The target is a bacterial Pleckstrin homology domain-containing protein from Bacteroidota.

Target sequence, possibly a single domain: MIKMLPALPESDSAVVMYYHAPGDPRFFNMTKVILKNPLPVIANDVNGNVIKAKDTCVTQGKIYFYGKAGTVETVYFSRNKDCMTLSFIKTGEKYFTCMSDDAKELLNSLEKNVTVLPGRQE

Starting antibody Fv, numbered sequentially along its heavy (H:) and light (L:) chains: VH: EVQLVESGGGLVQPGGSLRLSCAASGFTVSDYAMSWVRQAPGKGLEWVSLISYRGSTYYADSVKGRFIISRDNSKNTLYLQMNSLRAEDTAVYYCARVGSPEDISVWGQGTTVTVSS VL: DIQLTQSPSFLSASVGDRVTITCRASQGIFLFLAWYQQKPGKAPKLLIYGASKLQSGVPSRFSGSGSGTEFKLTISSLQPEDFATYYCQQNYNIYRITFGQGTRLEIK

In silico complex, binder last:
Amino acid sequence: MIKMLPALPESDSAVVMYYHAPGDPRFFNMTKVILKNPLPVIANDVNGNVIKAKDTCVTQGKIYFYGKAGTVETVYFSRNKDCMTLSFIKTGEKYFTCMSDDAKELLNSLEKNVTVLPGRQE
Amino acid sequence: EVQLVESGGGLVQPGGSLRLSCAASGFTVSDYAMSWVRQAPGKGLEWVSLISYRGSTYYADSVKGRFIISRDNSKNTLYLQMNSLRAEDTAVYYCARVGSPEDISVWGQGTTVTVSS
Amino acid sequence: DIQLTQSPSFLSASVGDRVTITCRASQGIFLFLAWYQQKPGKAPKLLIYGASKLQSGVPSRFSGSGSGTEFKLTISSLQPEDFATYYCQQNYNIYRITFGQGTRLEIK
Repeated sequence: MIKMLPALPESDSAVVMYYHAPGDPRFFNMTKVILKNPLPVIANDVNGNVIKAKDTCVTQGKIYFYGKAGTVETVYFSRNKDCMTLSFIKTGEKYFTCMSDDAKELLNSLEKNVTVLPGRQE
Repeated sequence: EVQLVESGGGLVQPGGSLRLSCAASGFTVSDYAMSWVRQAPGKGLEWVSLISYRGSTYYADSVKGRFIISRDNSKNTLYLQMNSLRAEDTAVYYCARVGSPEDISVWGQGTTVTVSS
Repeated sequence: DIQLTQSPSFLSASVGDRVTITCRASQGIFLFLAWYQQKPGKAPKLLIYGASKLQSGVPSRFSGSGSGTEFKLTISSLQPEDFATYYCQQNYNIYRITFGQGTRLEIK
């Protein structure tokens, strides 16, 4: 199977951003992740089988995966019962993969420890 | 209880080598990013190196190519191999556990390296 | 690399004073800034992480604020044990951790 973001498992850190309102990226809470979990679980789901686009899936947050050279890969997520997806843009095209129950539970657990960002979205 | 204990510091001539050790207890080193931070006499803190939970290594420009960070998971120990030592490497070297979200909450007490002729 | 510049580098103050130390980052780091206290001959001690979160066991007279490029550490009522050197540190991307140059706080 061809992995769409093959460098993603090589990330040693990420920032997870949880939108205050689904579909609105302007306001979010955030946390940093540099521990053994959950990065490999989420990265594996991102590199899973590509599924048909679900344009009605509302984005609930995003993840910046940081690479060794300072590169950033952006992955978006939705955790709704009817729309458990990860998505990303590659060469101008948007791709979707399924979010596992494990990734959903890890994202939910991380959300309990977020820090409210007092300023504007960057 | 979580602890980090450094050892291996000492007096060494310029161009020499020294290996620092950091024994960890109360946690598994491979679950965390681990770092070395140094402080020259009378100076501020300087980040030296980090090894990620995956084993990826990173270095400050001032030591890249001369220092090698590593770990031995069976001994729960972090290492810093220091080669081609220079006078400006003289410092107290701290072992540090890098947490998330709480940055560096666990530090060793440091080991002193003196590079002098 | 992300440079952190502290101001002032040196501060003289009296017990009971309110003290503010500023840390400025050369680029945006969101809220990923920590503050450390260090006394002579001792390892640094984490005070504040995530710009404003108080580490367990740290007195509530310490507080942190800021995001993006400008951050502040405030001690609301200085105590004798607070005379030390203070460092800010960013951990936005773990491949290039950096520290500020330090602020030495001494008794007047």

Every structure and outcome here is a computer prediction, and none has been tested by experiment.

Does the design with Y to V at position H:53 hold on to the target more tightly? Seemingly not; its predicted grip is far looser than the starting design's. H:Y53, in CDR-H2, rests against the target's I34, L35 and K36. With valine, the model cannot place the antibody reliably, perhaps because so short a side chain cannot cover the same stretch of loop.

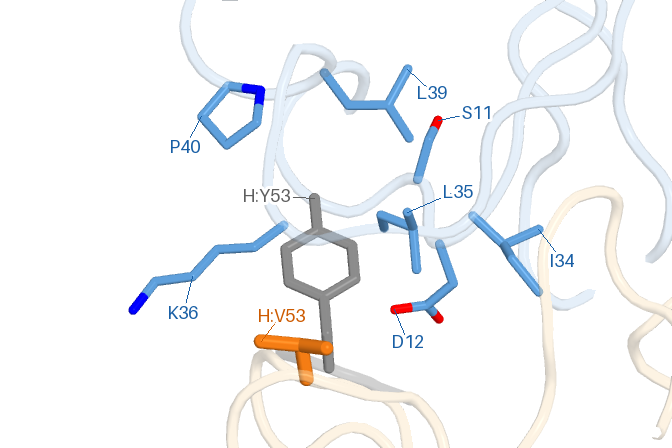
Y to V at position H:53, overlaid on the earlier pose near the target's I34, L35 and K36, with the old side chain gray, the new one orange and the target blue. Here and below, any dashes link polar atoms that lie close in one sampled model; some don't hold up in repeat predictions, and the text doesn't count them.

Is Y to I at position H:53 deleterious to binding? Yes, severely so in the prediction. Isoleucine is greasy and a carbon larger than valine, but no dependable pose replaces the ring's contacts with the target's I34, L35 and K36. Hydrophobicity alone appears insufficient here.

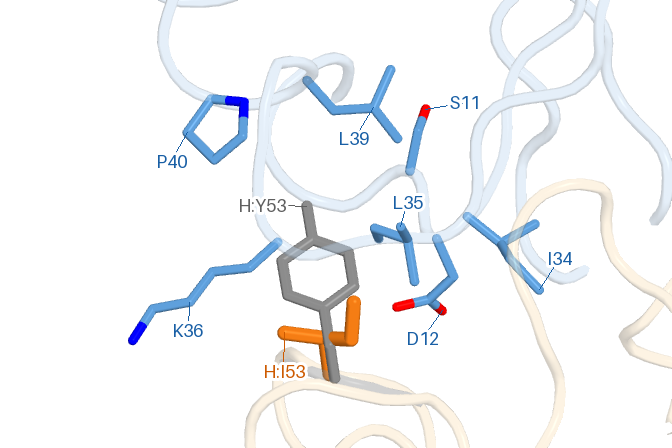
Y to I at position H:53, overlaid on the earlier pose beside the target's I34, L35 and K36.

Which word fits binding after R to G at position H:54, stronger or weaker? Much weaker, the model predicts. This CDR-H2 arginine forms a salt bridge with the target's D12, lies against E10 and hydrogen bonds to the backbone of P9 and E10. Glycine leaves the pose uncertain, plausibly because this acidic patch loses its positive partner.

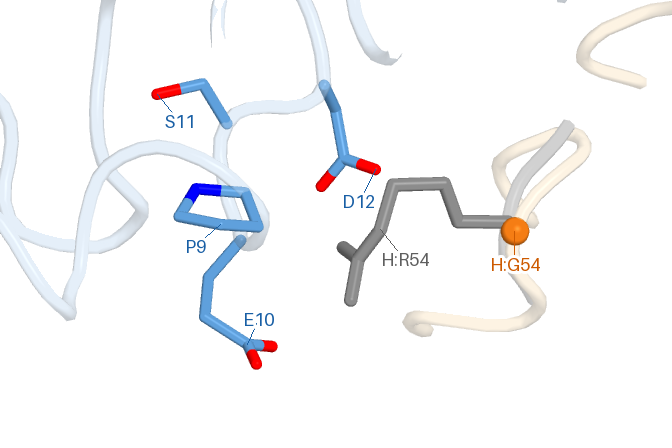
R to G at position H:54, overlaid on the earlier pose beside the target's P9, E10 and D12.

Should we worry that N to S at position L:91 might wreck binding? Yes, binding is predicted to worsen sharply. L:N91, in CDR-L3, sits against the target's K32 and hydrogen bonds to it through both backbone and side chain. Serine is polar too, but may be too short to hold that arrangement, and the design finds no convincing pose.

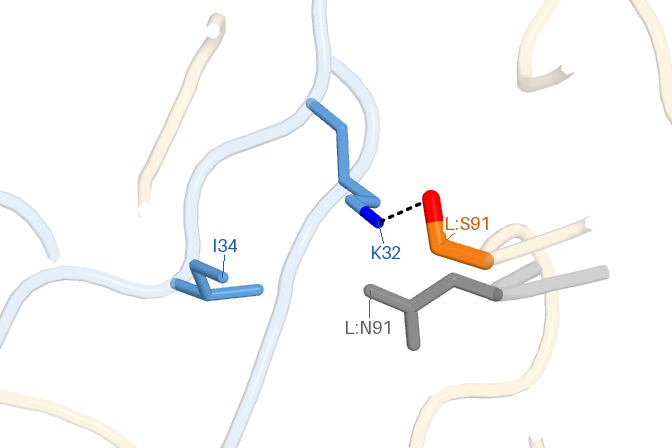
N to S at position L:91, with the target's K32 and I34.

Does N to Y at position L:93 give a tighter hold on the target? Seemingly not; the modelled grip loosens greatly. L:N93 has no consistent contact with the target, and the tyrosine design cannot be placed with confidence, so contacts do not explain the loss. The change may disturb CDR-L3, where neighbors L:Y92 and L:I94 both touch the target.

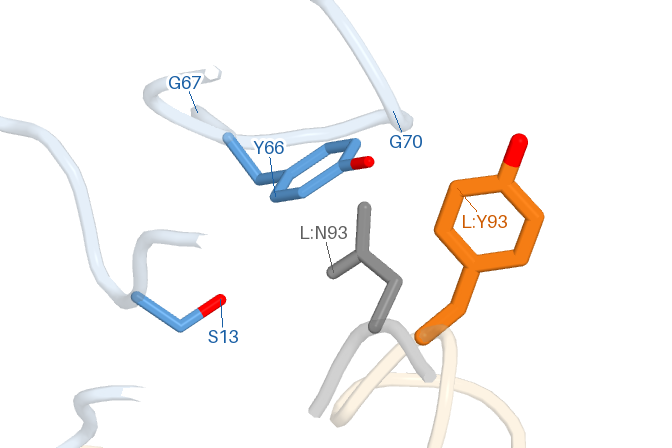
N to Y at position L:93, with the target's S13, Y66 and G67.

Is Y to H at position H:58 deleterious to binding? Yes, the computed loss is large. This CDR-H2 tyrosine hydrogen bonds to the target's D12 and leans on K68. Histidine keeps a ring and can hydrogen bond, yet gives no trustworthy pose. Its shorter reach may prevent it from serving both residues.

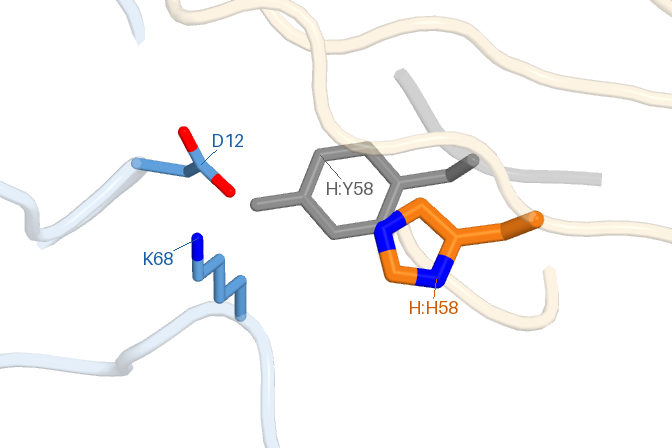
Y to H at position H:58, with the target's D12 and K68.

Is binding stronger or weaker with N to V at position L:91? Weaker in the prediction, though the drop is smaller than with serine. Valine has no polar side-chain group to offer the target's K32, and the pose is again unresolved. Together, the two changes suggest that asparagine's particular length and amide group suit this spot.

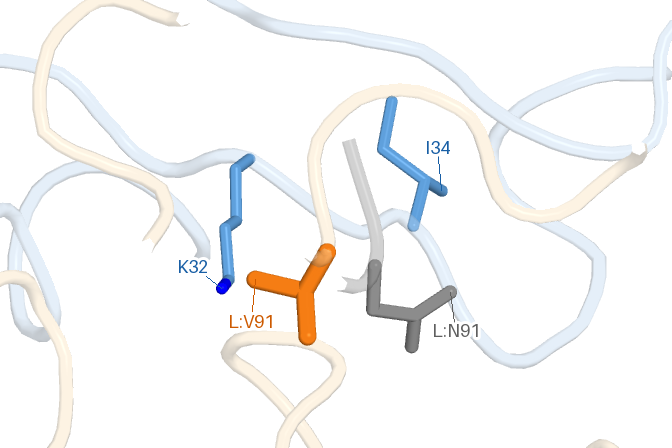
N to V at position L:91, with the target's K32 and I34.

Is there reason to fear that N in place of Y at position H:53 might wreck binding? Yes, it is expected to fall steeply. Asparagine offers a small polar amide where tyrosine lays a broad ring against the target's I34, L35 and K36, and no reliable pose emerges. Like valine and isoleucine, it probably supplies too little surface.

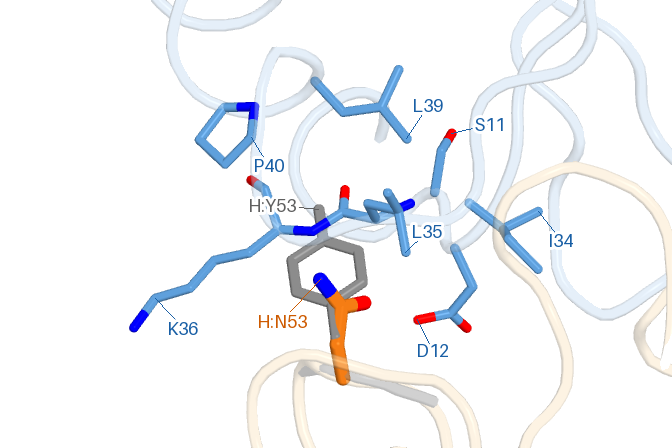
Y to N at position H:53, overlaid on the earlier pose beside the target's I34, L35 and K36.

Does the design with A to Q at position H:33 hold the target more tightly? Seemingly not; its predicted hold is far weaker. H:A33, in CDR-H1, only grazes the target's I34, and with glutamine the model settles on no clear pose. A longer, polar side chain may crowd this hydrophobic spot, so a light contact need not mean spare room.

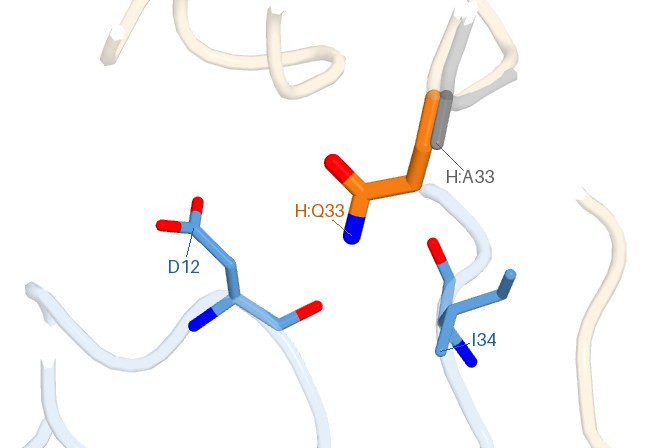
A to Q at position H:33, overlaid on the earlier pose near the target's D12 and I34.

Is Y to G at position H:53 deleterious to binding? Yes, heavily, according to the model. Glycine removes the whole side chain that meets the target's I34, L35 and K36, and the antibody's placement becomes doubtful. Greasy, polar and minimal replacements all fare badly, which points to a need for the large aromatic ring.

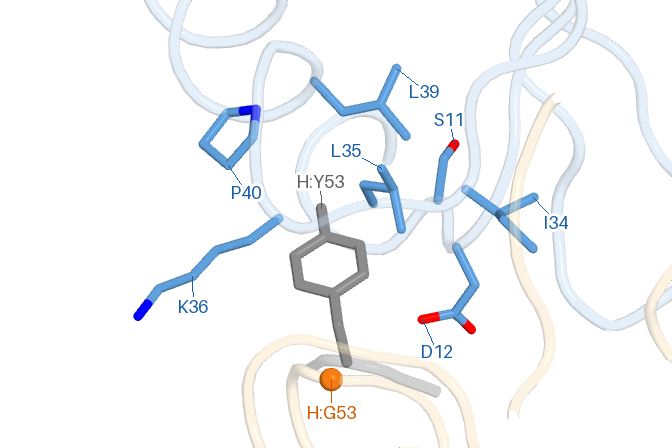
Y to G at position H:53, overlaid on the earlier pose beside the target's I34, L35 and K36.

Which word fits binding after Y to W at position H:32, stronger or weaker? Stronger, the model predicts. This CDR-H1 position rests on the target's L35 both before and after the change. It gains no new partner, but tryptophan's larger ring system may cover the leucine more fully. This becomes the best design so far, and H:W32 is carried forward.

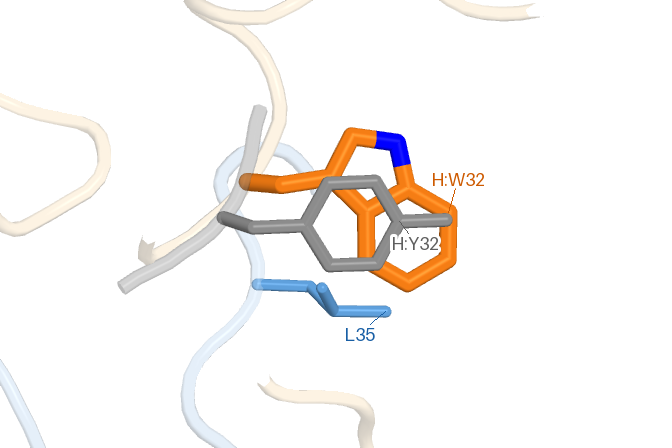
Y to W at position H:32, with the target's L35.

Should we worry that I to L at position L:94 might wreck binding? Yes, predicted binding falls far below that of the best design so far. L:I94, in CDR-L3, nestles against the target's D12, S13 and I34, whereas leucine yields no credible pose. The two side chains are the same size but branch at different carbons, so shape seems to matter here.

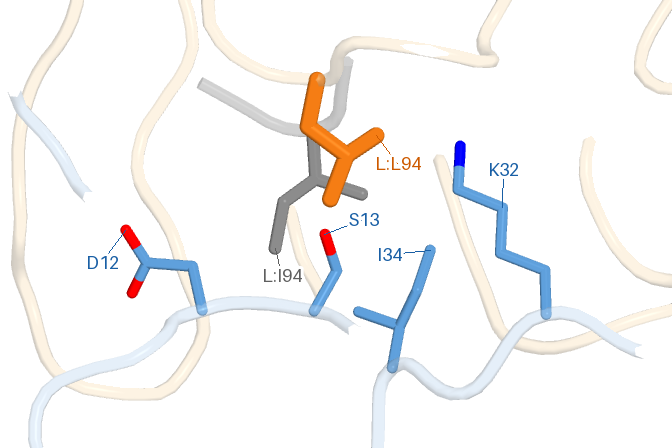
I to L at position L:94, with the target's D12, S13 and I34.

Does D to G at position H:31 tighten the hold on the target? Seemingly not; the computed grip loosens. The CDR-H1 aspartate forms a salt bridge with the target's K36, which glycine merely brushes. Elsewhere, H:Y58 stops packing against the target's D12. Losing the charge pair is the likeliest cause, and H:D31 stays.

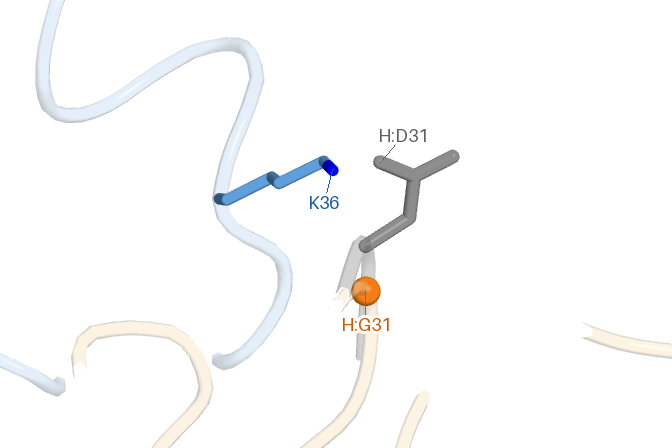
D to G at position H:31, with the target's K36.

Is L to V at position L:31 deleterious to binding? No; it is predicted to be highly advantageous. In CDR-L1, leucine and valine both sit against the target's M30, T115 and L117, so the contacts alone do not explain the gain. The shorter, less flexible valine may fit this largely hydrophobic patch with less strain. L:V31 joins H:W32 in the best design so far.

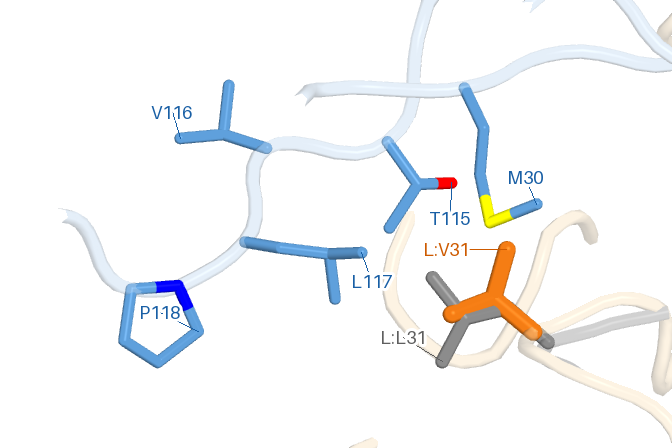
L to V at position L:31, with the target's M30, T115 and L117.

Is binding stronger or weaker with S to G at position H:52? Much weaker than in the best design so far, by the model's estimate. This CDR-H2 serine touches the target's D12 and hydrogen bonds to it, while glycine keeps no lasting target contact. H:R54 picks up a hydrogen bond to the backbone of the target's P9, but that apparently cannot make up for the lost hydroxyl.

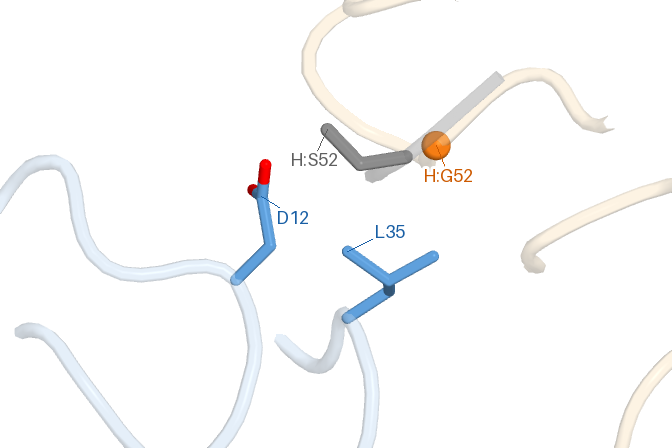
S to G at position H:52, with the target's D12 and L35.

Should we worry that F to L at position L:32 might wreck binding? Yes, a large decline is predicted. L:F32, in CDR-L1, spreads over the target's V15, M30, T31 and K32. With leucine, the model is unsure where the antibody sits. A flat ring probably covers these strand residues in a way that a smaller, branched side chain cannot.

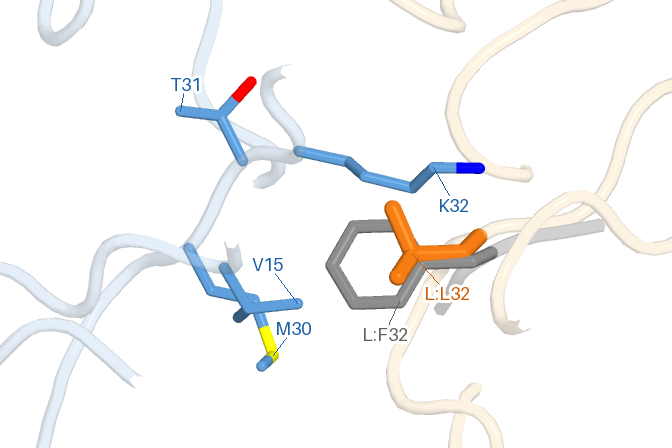
F to L at position L:32, overlaid on the earlier pose beside the target's V15, M30, T31 and K32.

Does the design with Y to F at position L:95 hold on more tightly? Seemingly not; its modelled grip is much looser. This CDR-L3 tyrosine lies against the target's D12, Y66, G67 and K68, and hydrogen bonds to the backbone of D12 and Y66. Phenylalanine lacks only the hydroxyl, yet has no well-defined pose, suggesting that those hydrogen bonds anchor the ring.

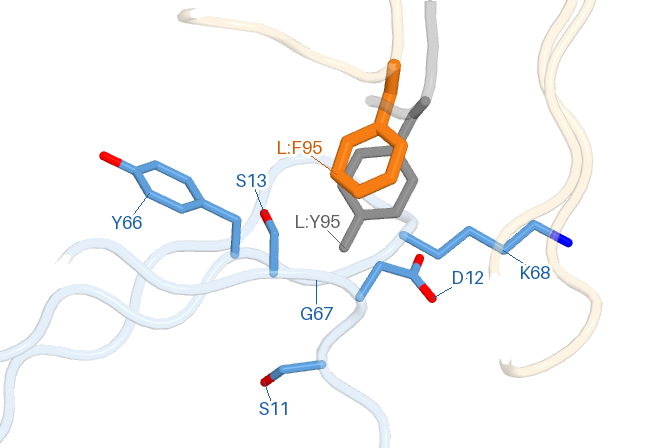
Y to F at position L:95, with the target's D12, Y66, G67 and K68.

The best design overall carries Y to W at position H:32 and L to V at position L:31. It is predicted to bind far better than the starting design, although confidence in its modelled interface is only moderate.

Its sequence: VH: EVQLVESGGGLVQPGGSLRLSCAASGFTVSDWAMSWVRQAPGKGLEWVSLISYRGSTYYADSVKGRFIISRDNSKNTLYLQMNSLRAEDTAVYYCARVGSPEDISVWGQGTTVTVSS VL: DIQLTQSPSFLSASVGDRVTITCRASQGIFVFLAWYQQKPGKAPKLLIYGASKLQSGVPSRFSGSGSGTEFKLTISSLQPEDFATYYCQQNYNIYRITFGQGTRLEIK

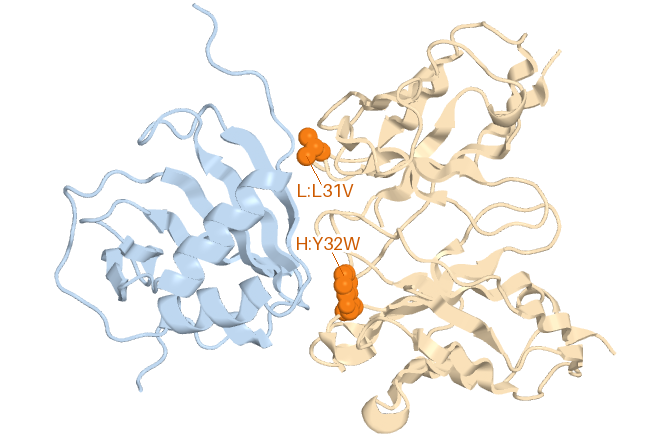
The whole final complex, with the target pale blue, the antibody pale orange and the changed side chains at H:32 and L:31 as orange spheres.

What does this target want from a binder? Around its E10 and D12, the predictions favor positive charge and hydrogen bond donors: arginine at H:54, serine at H:52 and tyrosines at H:58 and L:95. H:S56 also bonds to D12, though it is untested. Along the target's I34, L35 and K36, they favor large aromatic rings at H:32 and H:53, aspartate at H:31 for the lysine, a small residue at H:33 and isoleucine at L:94.

On the target's strands, the predictions favor phenylalanine at L:32 over V15 and M30 to K32, and asparagine at L:91 beside K32. Between the target's M30, T115 and L117, they favor a compact valine at L:31.

They argue against shrinking the contacting rings, removing charges or hydroxyls that have partners, and adding bulk at H:33 or L:93. Even near-identical side chains can fare much worse. Both predicted gains come from resizing a hydrophobic contact that already exists, with a larger side chain in one place and a smaller one in the other.